# Designing a nanobody against a phage integrase

The target is a phage integrase from Actinobacillus minor.

Target sequence: MKIKNAKPKAKDYSLFDGYNLHLLIKPNNSKLWKFIYQSPETGKRIKLSLGKYPFKTLTEAREEARNYYKLLSDGICPKTHLE

Starting nanobody, numbered sequentially along the chain: QVQLQESGGGLVQAGGSLTLSCAVSGLTSSTNDIGWFRQAPGKEREFVAAVRWSGGSTYYTDSVKGRFTISRDNAKNTVFLQMNSLKPEDTAVYYCAATRLGYGESDDYEDLFAYWGQGTQVTVSS

Structure prediction before any mutation:
Amino acid sequence: MKIKNAKPKAKDYSLFDGYNLHLLIKPNNSKLWKFIYQSPETGKRIKLSLGKYPFKTLTEAREEARNYYKLLSDGICPKTHLE
Amino acid sequence: QVQLQESGGGLVQAGGSLTLSCAVSGLTSSTNDIGWFRQAPGKEREFVAAVRWSGGSTYYTDSVKGRFTISRDNAKNTVFLQMNSLKPEDTAVYYCAATRLGYGESDDYEDLFAYWGQGTQVTVSS
């Protein structure tokens, strides 16, 4: 994923990095880390906001996403676990 | 429970300096960022600056860049906001706030701050 070359567009869009990690890029060039998954508890789609790029780095976001991905593979909802 | 207590507010002349402190307790692995917001009378609360609790990276709103510095002292569990070259438009109640990982699903960073202090008044006279 080449974040430095990602430019804002007229509408929100996302870059996918694997392990349910996305970078949301807004028209005002704000960039937000998202972890997007289906809750194993409710079946609903959840879009966790993980923090702001480049303030939270790609390496940090990946580490967090891998941890949440592991929770999902064990049947644990990351949002509920964090609560 | 994350708790935040601001101090250091007061009256200062334009062009002057002031340091705000935020005592932080109850941090967990899900608390990522500590920051400052401000609210002037009749205005919406606005983001000022944030520091990553781990790693120490900082982020500032444009209107304070070069004048304000956010920092932290992890040994004392304290976050500071050094405010230099103060202007009358910096007059506001300043709030310390903390994000919580997974708190919200908002697409706006400023909406991720789950924990808030009581605020400290800063008044900049002309």
């Amino acid at each position: 994923m080449k974040i430095k070359n990602a430019k804002p567009k007229a509408k929100d869009y996302s870059l996918f990095d694997g392990y349910n990690l996305h970078l949301l890029i807004k028209p005002n060039n704000s960039k937000l880390w998202k972890f997007i998954y289906q809750s194993p508890e409710t079946g609903k789609r959840i879009k966790l906001s993980l923090g702001k790029y480049p303030f939270k780095t790609l390496t940090e976001a990946r580490e967090e996403a891998r941890n949440y991905y592991k929770l999902l593979s064990d049947g644990i909802c990351p949002k509920t676990h964090l609560e | 429970q994350v708790q935040l207590q601001e101090s250091g507010g007061g009256l200062v002349q334009a062009g002057g300096s002031l340091t705000l402190s935020c005592a932080v307790s109850g941090l967990t692995s899900s608390t990522n960022d500590i920051g400052w917001f401000r609210q002037a009378p009749g205005k919406e609360r606005e983001f000022v600056a944030a520091v990553r609790w781990s790693g120490g990276s900082t982020y500032y709103t444009d209107s304070v860049k070069g004048r304000f510095t956010i920092s932290r002292d992890n040994a004392k569990n304290t976050v500071f906001l050094q405010m230099n070259s103060l202007k009358p438009e910096d007059t506001a109640v300043y709030y310390c706030a903390a994000t919580r990982l997974g708190y919200g699903e908002s697409d706006d960073y400023e909406d991720l701050f789950a924990y808030w202090g009581q605020g400290t008044q800063v008044t900049v006279s002309s």

All structures here are computed, and each sequence change is judged by a model's assessment of the interface, not by measurement.

## Variant 1

L101P+L112D scores below the starting design, which remains the baseline. In the binder's CDR3, L101 rests against target L50, E64, Y68 and L82, and L112 against target S49. The variant cannot be placed reliably; proline's rigidity or aspartate's charge may be responsible.

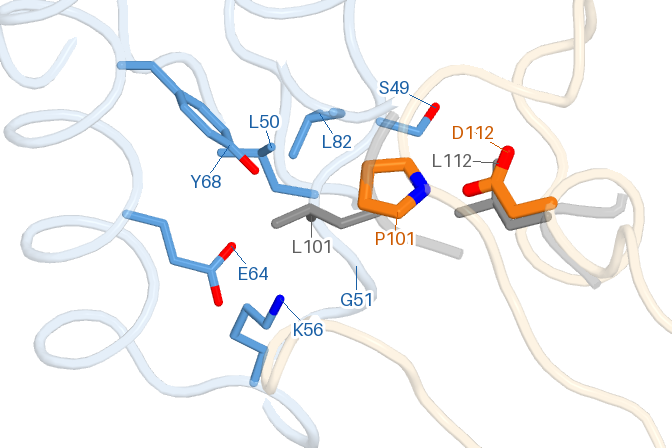
L101P+L112D near target S49, L50, E64, Y68 and L82, with old side chains gray, new ones orange and target residues blue. The close-ups each come from a single predicted structure, whose polar contacts are dashed; the text goes by what most predictions agree on, which may be fewer bonds.

## Variant 2

With D33F+G104L, predicted binding is much weaker. D33 in CDR1 lies against target F55, while G104 in CDR3 makes a backbone-to-backbone hydrogen bond with target S49. No dependable pose emerges, perhaps because a bulky replacement crowds one of these sites.

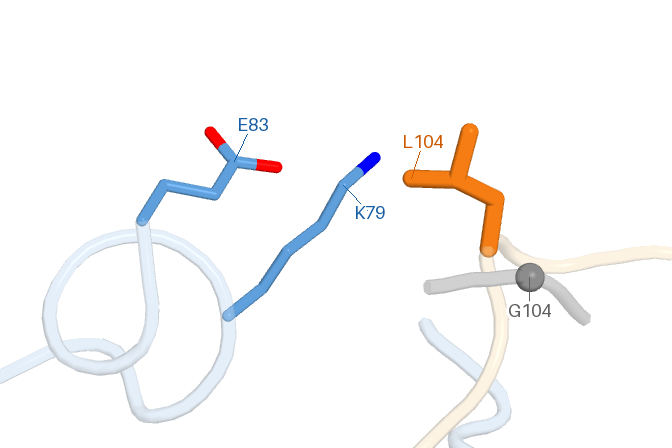
G104L beside target K79 and E83.

## Variant 3

S57N+L101T+G104D increases predicted affinity and becomes the baseline. In CDR2, N57 keeps serine's contact with target F55 and adds a hydrogen bond to its backbone. The smaller T101 only grazes the surface leucine covered, D104 preserves the backbone bond to target S49, and binder E105 gains contact with target L48. The new bond may help, but no replacement is tested alone.

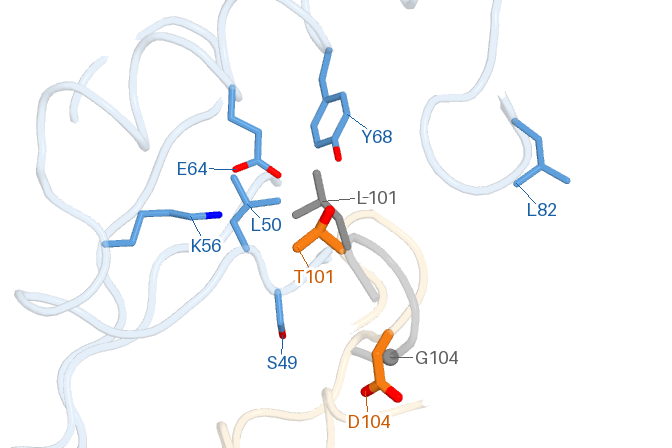
L101T+G104D with target S49, L50, E64, Y68 and L82.

## Variant 4

The modelled interface deteriorates sharply with R100Y+G102R+Y103F. In the baseline's CDR3, R100 brushes target L82, G102 lies near target S49, Y68 and P78, and Y103 leans on target K79. The variant's pose is uncertain; arginine may fit poorly where glycine needed so little room.

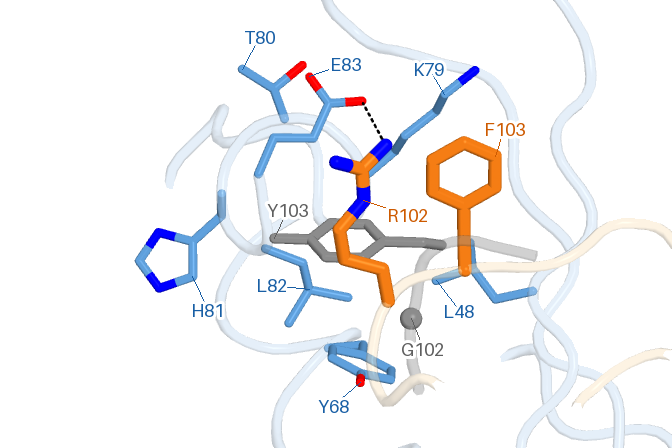
G102R+Y103F among target L48, Y68, K79, L82 and E83.

## Variant 5

T31I+N57F+T101N scores far below the baseline. T31 in CDR1 touches target E64, and T101 skims the same area. Phenylalanine cannot reproduce N57's side-chain hydrogen bond to the target F55 backbone, a plausible cost, though there is no trustworthy pose to inspect.

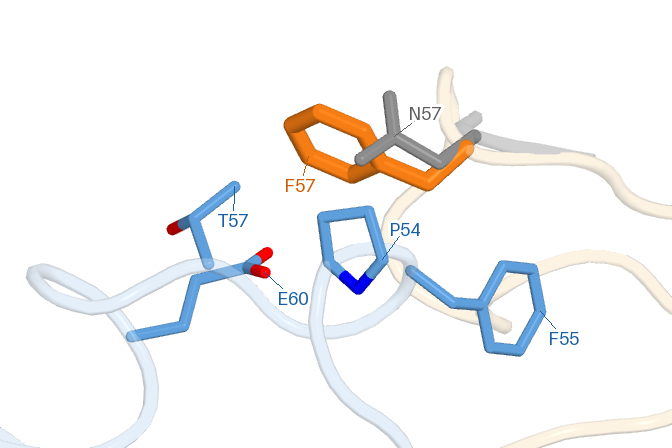
N57F overlaid on the earlier design's pose, near target P54, F55 and E60.

## Variant 6

Predicted affinity drops steeply for T58V+R100L. CDR2 position 58 grazes target F55 either way, while L100 loses arginine's faint contact with target L82. Binder G102 and D104 gain backbone bonds to target S49, but binder E105 leaves target I46, suggesting that CDR3 has shifted.

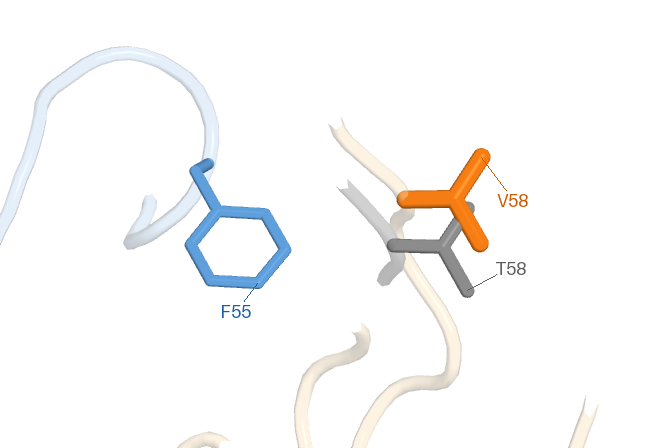
T58V next to target F55.

## Variant 7

S54K+T58V strengthens predicted binding, and both replacements carry forward. These CDR2 positions have only marginal contact, before and after, with target E60 and F55 respectively. Lysine could complement the acidic surface nearby, but the contacts do not explain the gain. Since V58 is tolerated here, R100L is the likelier liability in variant 6.

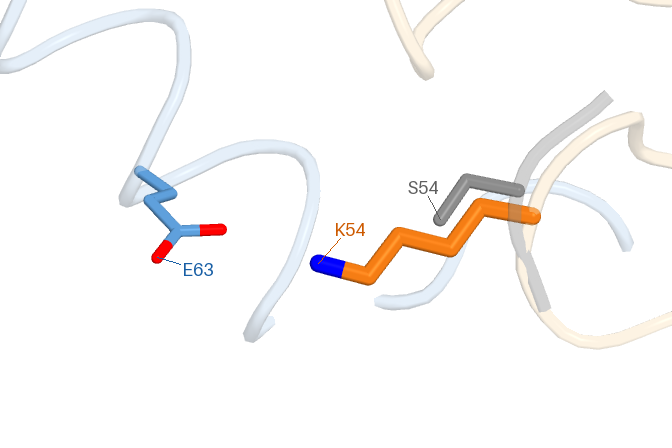
S54K near target E63.

## Variant 8

Y103E+D107S scores well below the new baseline. Y103 rests on target K79. Despite nearby acidic target D12, binder D107 forms a salt bridge with target K34, touches L24 and bonds through its backbone to K26. Serine cannot supply that charge, which may partly explain why no convincing pose is found.

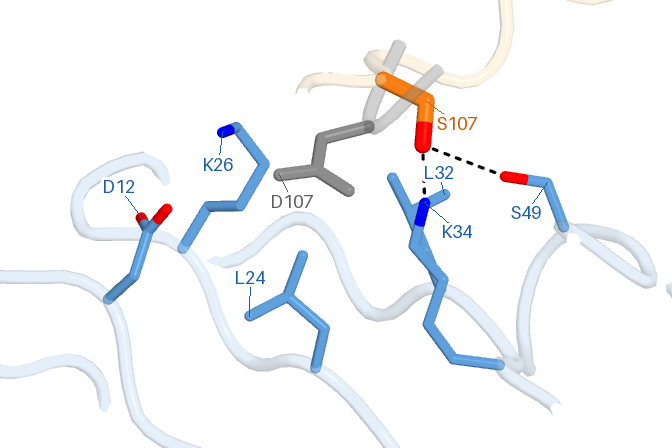
D107S with target D12, L24, K26 and K34.

## Variant 9

For V58T+E105D+Y109W, predicted affinity decreases greatly. E105 in CDR3 lies along target I46, K47 and L48 and forms a salt bridge with target K79. The shorter D105 keeps K47 but pairs with K34, leaving K79 to binder D104. W109 retains target K52 and F55 while trading L32 for G51, and T58 still skims F55. Glutamate's reach may matter.

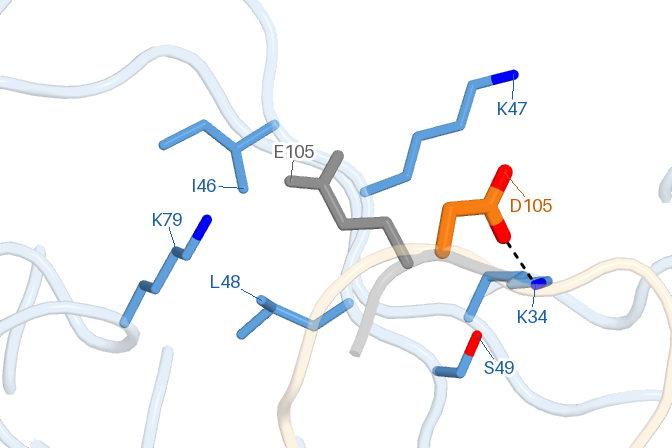
E105D among target K34, I46, K47, L48 and K79.

## Variant 10

R52Y+Y109F makes predicted binding far weaker. In CDR2, R52 lies against target F55 and the like-charged K56, and forms a salt bridge with target E60. Tyrosine touches the same residues but cannot pair charges. F109 preserves its contacts with target L32, K52 and F55, so the lost bridge is the more obvious suspect.

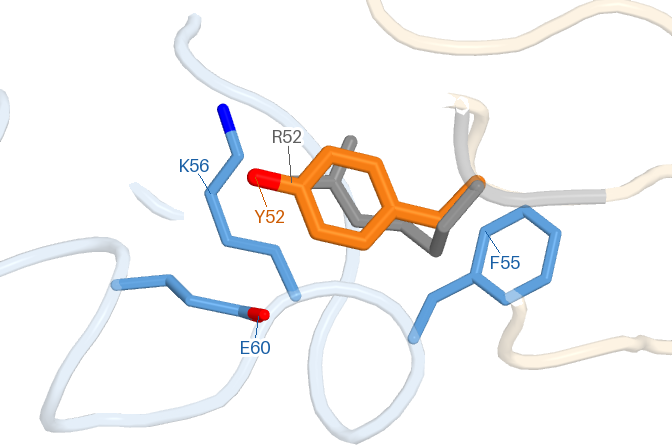
R52Y with target F55, K56 and E60.

## Variant 11

A50V+R52L also falls far below the baseline, with no reliable placement. Binder A50 in CDR2 sits against target F55, where valine may be too large. Leucine, like tyrosine, cannot replace binder R52's charge opposite target E60.

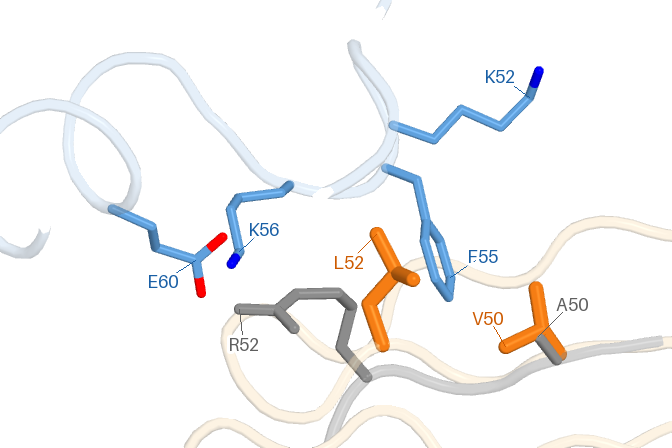
A50V+R52L superimposed on the earlier design's pose, near target F55, K56 and E60.

## Variant 12

Y59D+T101E causes a large deterioration in the modelled interface. Y59 in CDR2 covers target K52 and F55; aspartate still touches F55 and gains a salt bridge to K52, but gives up the ring. Whereas T101 grazed target Y68 and L82, E101 presses against target E64, probably with repulsion. Binder Y103 and E105 also lose target K79 and L48 respectively.

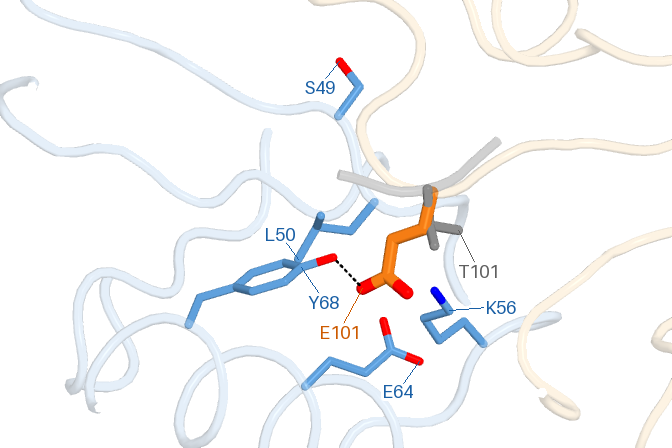
T101E beside target L50, K56, E64 and Y68.

## Variant 13

Predicted affinity is much lower with T31S+V51I+E105D. S31 turns a packing contact with target E64 into a hydrogen bond, and CDR2 position 51 remains at the edge of target F55. D105, however, keeps only a faint touch on target K47, and binder D108 loses its salt bridge to target K26. Shortening E105 again looks costly.

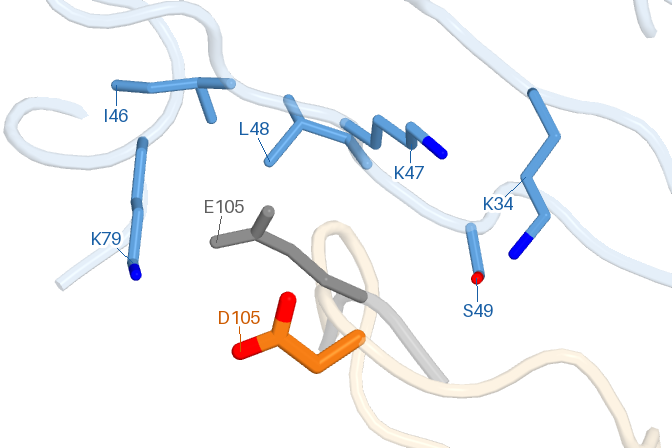
E105D with target K34, I46, K47 and K79.

## Variant 14

E105D+L112D scores far below the baseline and yields no credible pose. It shortens the side chain reaching target K79 and puts a charge where leucine meets target S49. Both replacements have appeared in lower-scoring variants, and either could contribute.

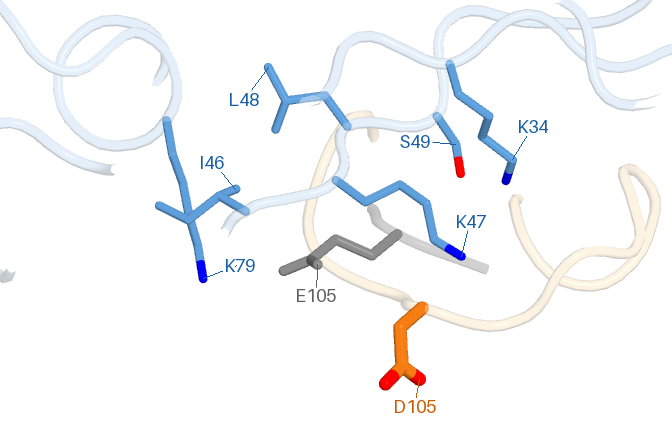
E105D near target K47, S49 and K79.

## Variant 15

The modelled interface improves with V51I+Y109F, which becomes the baseline. I51, like valine, only brushes target F55. F109 keeps a ring against target K52 and F55 but no longer touches L32. These contacts do not explain the gain, although it suggests that neither replacement drove the losses in variants 10 and 13.

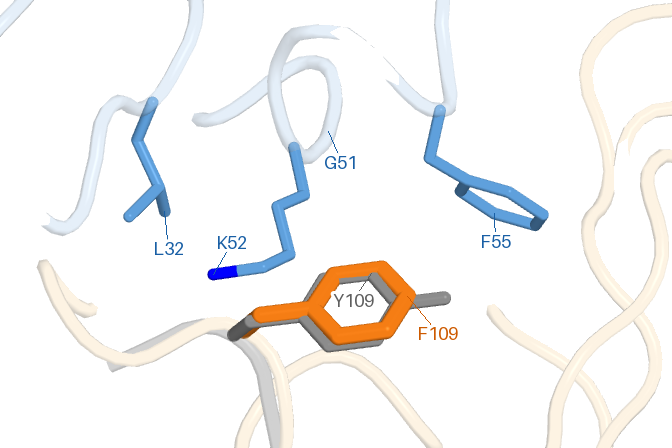
Y109F with target L32, K52 and F55.

## Variant 16

Y59W+D108I greatly weakens predicted binding, leaving the pose unresolved. Tryptophan enlarges the ring facing target K52 and F55, while isoleucine removes the charge that CDR3's D108 pairs with target K26. Crowding and the missing salt bridge are both possible causes.

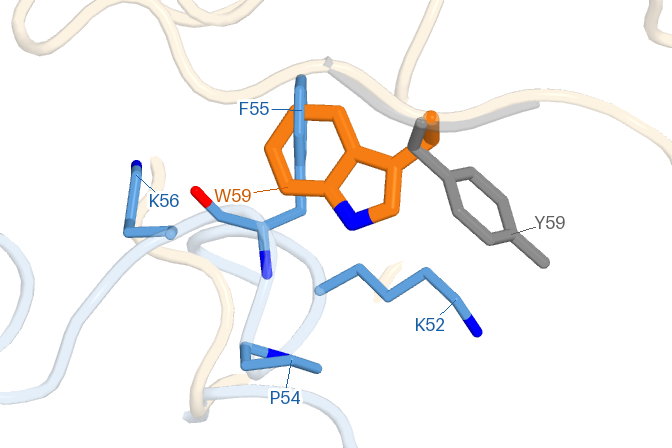
Y59W laid over the earlier design's pose, beside target K52, P54 and F55.

## Variant 17

With E105D+F109Y, predicted affinity decreases sharply. Y109 keeps phenylalanine's contacts with target K52 and F55. D105 pairs with target K34 and touches K47, but loses glutamate's hold on I46, L48 and K79. Binder G102 and Y103 also lose target Y68 and K79 respectively. Earlier baselines tolerated Y109, so E105D probably accounts for most of the drop.

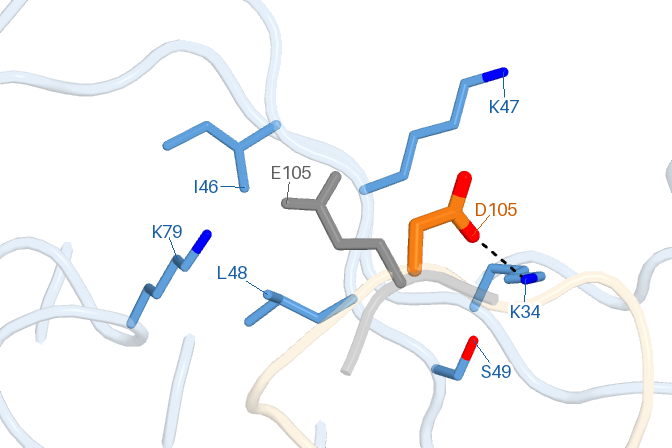
E105D facing target K34, I46, L48 and K79.

## Variant 18

S106D+D108P+L112S scores far below the baseline. In CDR3, S106 bonds to target S49 through its backbone, L112 rests on S49, and D108 pairs with target K26. Proline removes that charge and may distort the loop, but with no secure pose, the effects cannot be separated.

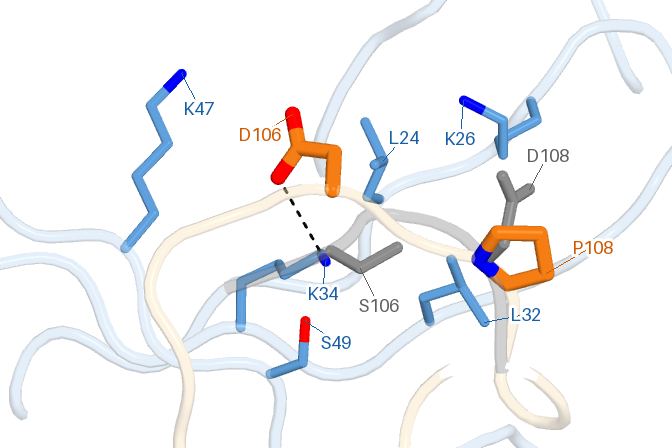
S106D+D108P near target K26, K34 and S49.

## The best design

Variant 15 is best overall, carrying V51I+S54K+S57N+T58V+L101T+G104D+Y109F. It scores far above the starting design, and its interface is predicted with confidence.

Final sequence: QVQLQESGGGLVQAGGSLTLSCAVSGLTSSTNDIGWFRQAPGKEREFVAAIRWKGGNVYYTDSVKGRFTISRDNAKNTVFLQMNSLKPEDTAVYYCAATRTGYDESDDFEDLFAYWGQGTQVTVSS

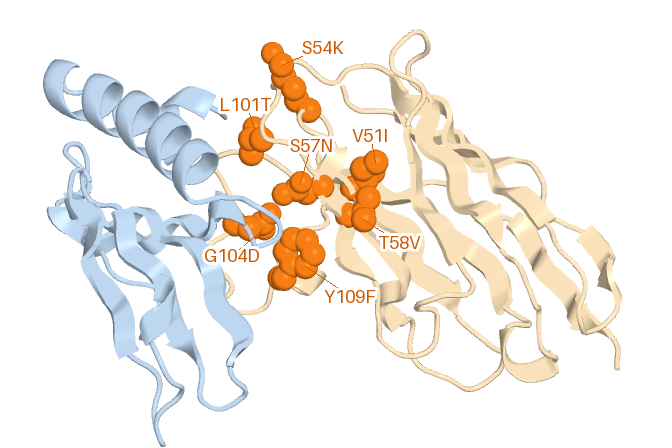
The final complex, with the target pale blue, the binder pale orange and side chains that differ from the start as orange spheres.

## What the predictions favor

Around target F55, the predictions favor a small residue at binder position 50, asparagine at 57 to bond with the target backbone, and moderately sized rings at 59 and 109, which also cover target K52. Binder position 52 appears to need a long, positive side chain to reach target E60.

In CDR3, they favor glutamate at 105, spanning target I46 to L48 and reaching K79, and aspartates at 107 and 108 for target K34 and K26. Binder D104 and S106 hold target S49 through their backbones, with L112 alongside. Binder R100, G102 and Y103 are best retained, and threonine suits 101.

Because replacements were always combined, individual preferences remain inferences. The predictions argue against shortening binder E105, removing the charges at 52, 107 or 108, placing an acid at 101 opposite target E64, and introducing proline or large hydrophobic side chains into CDR3.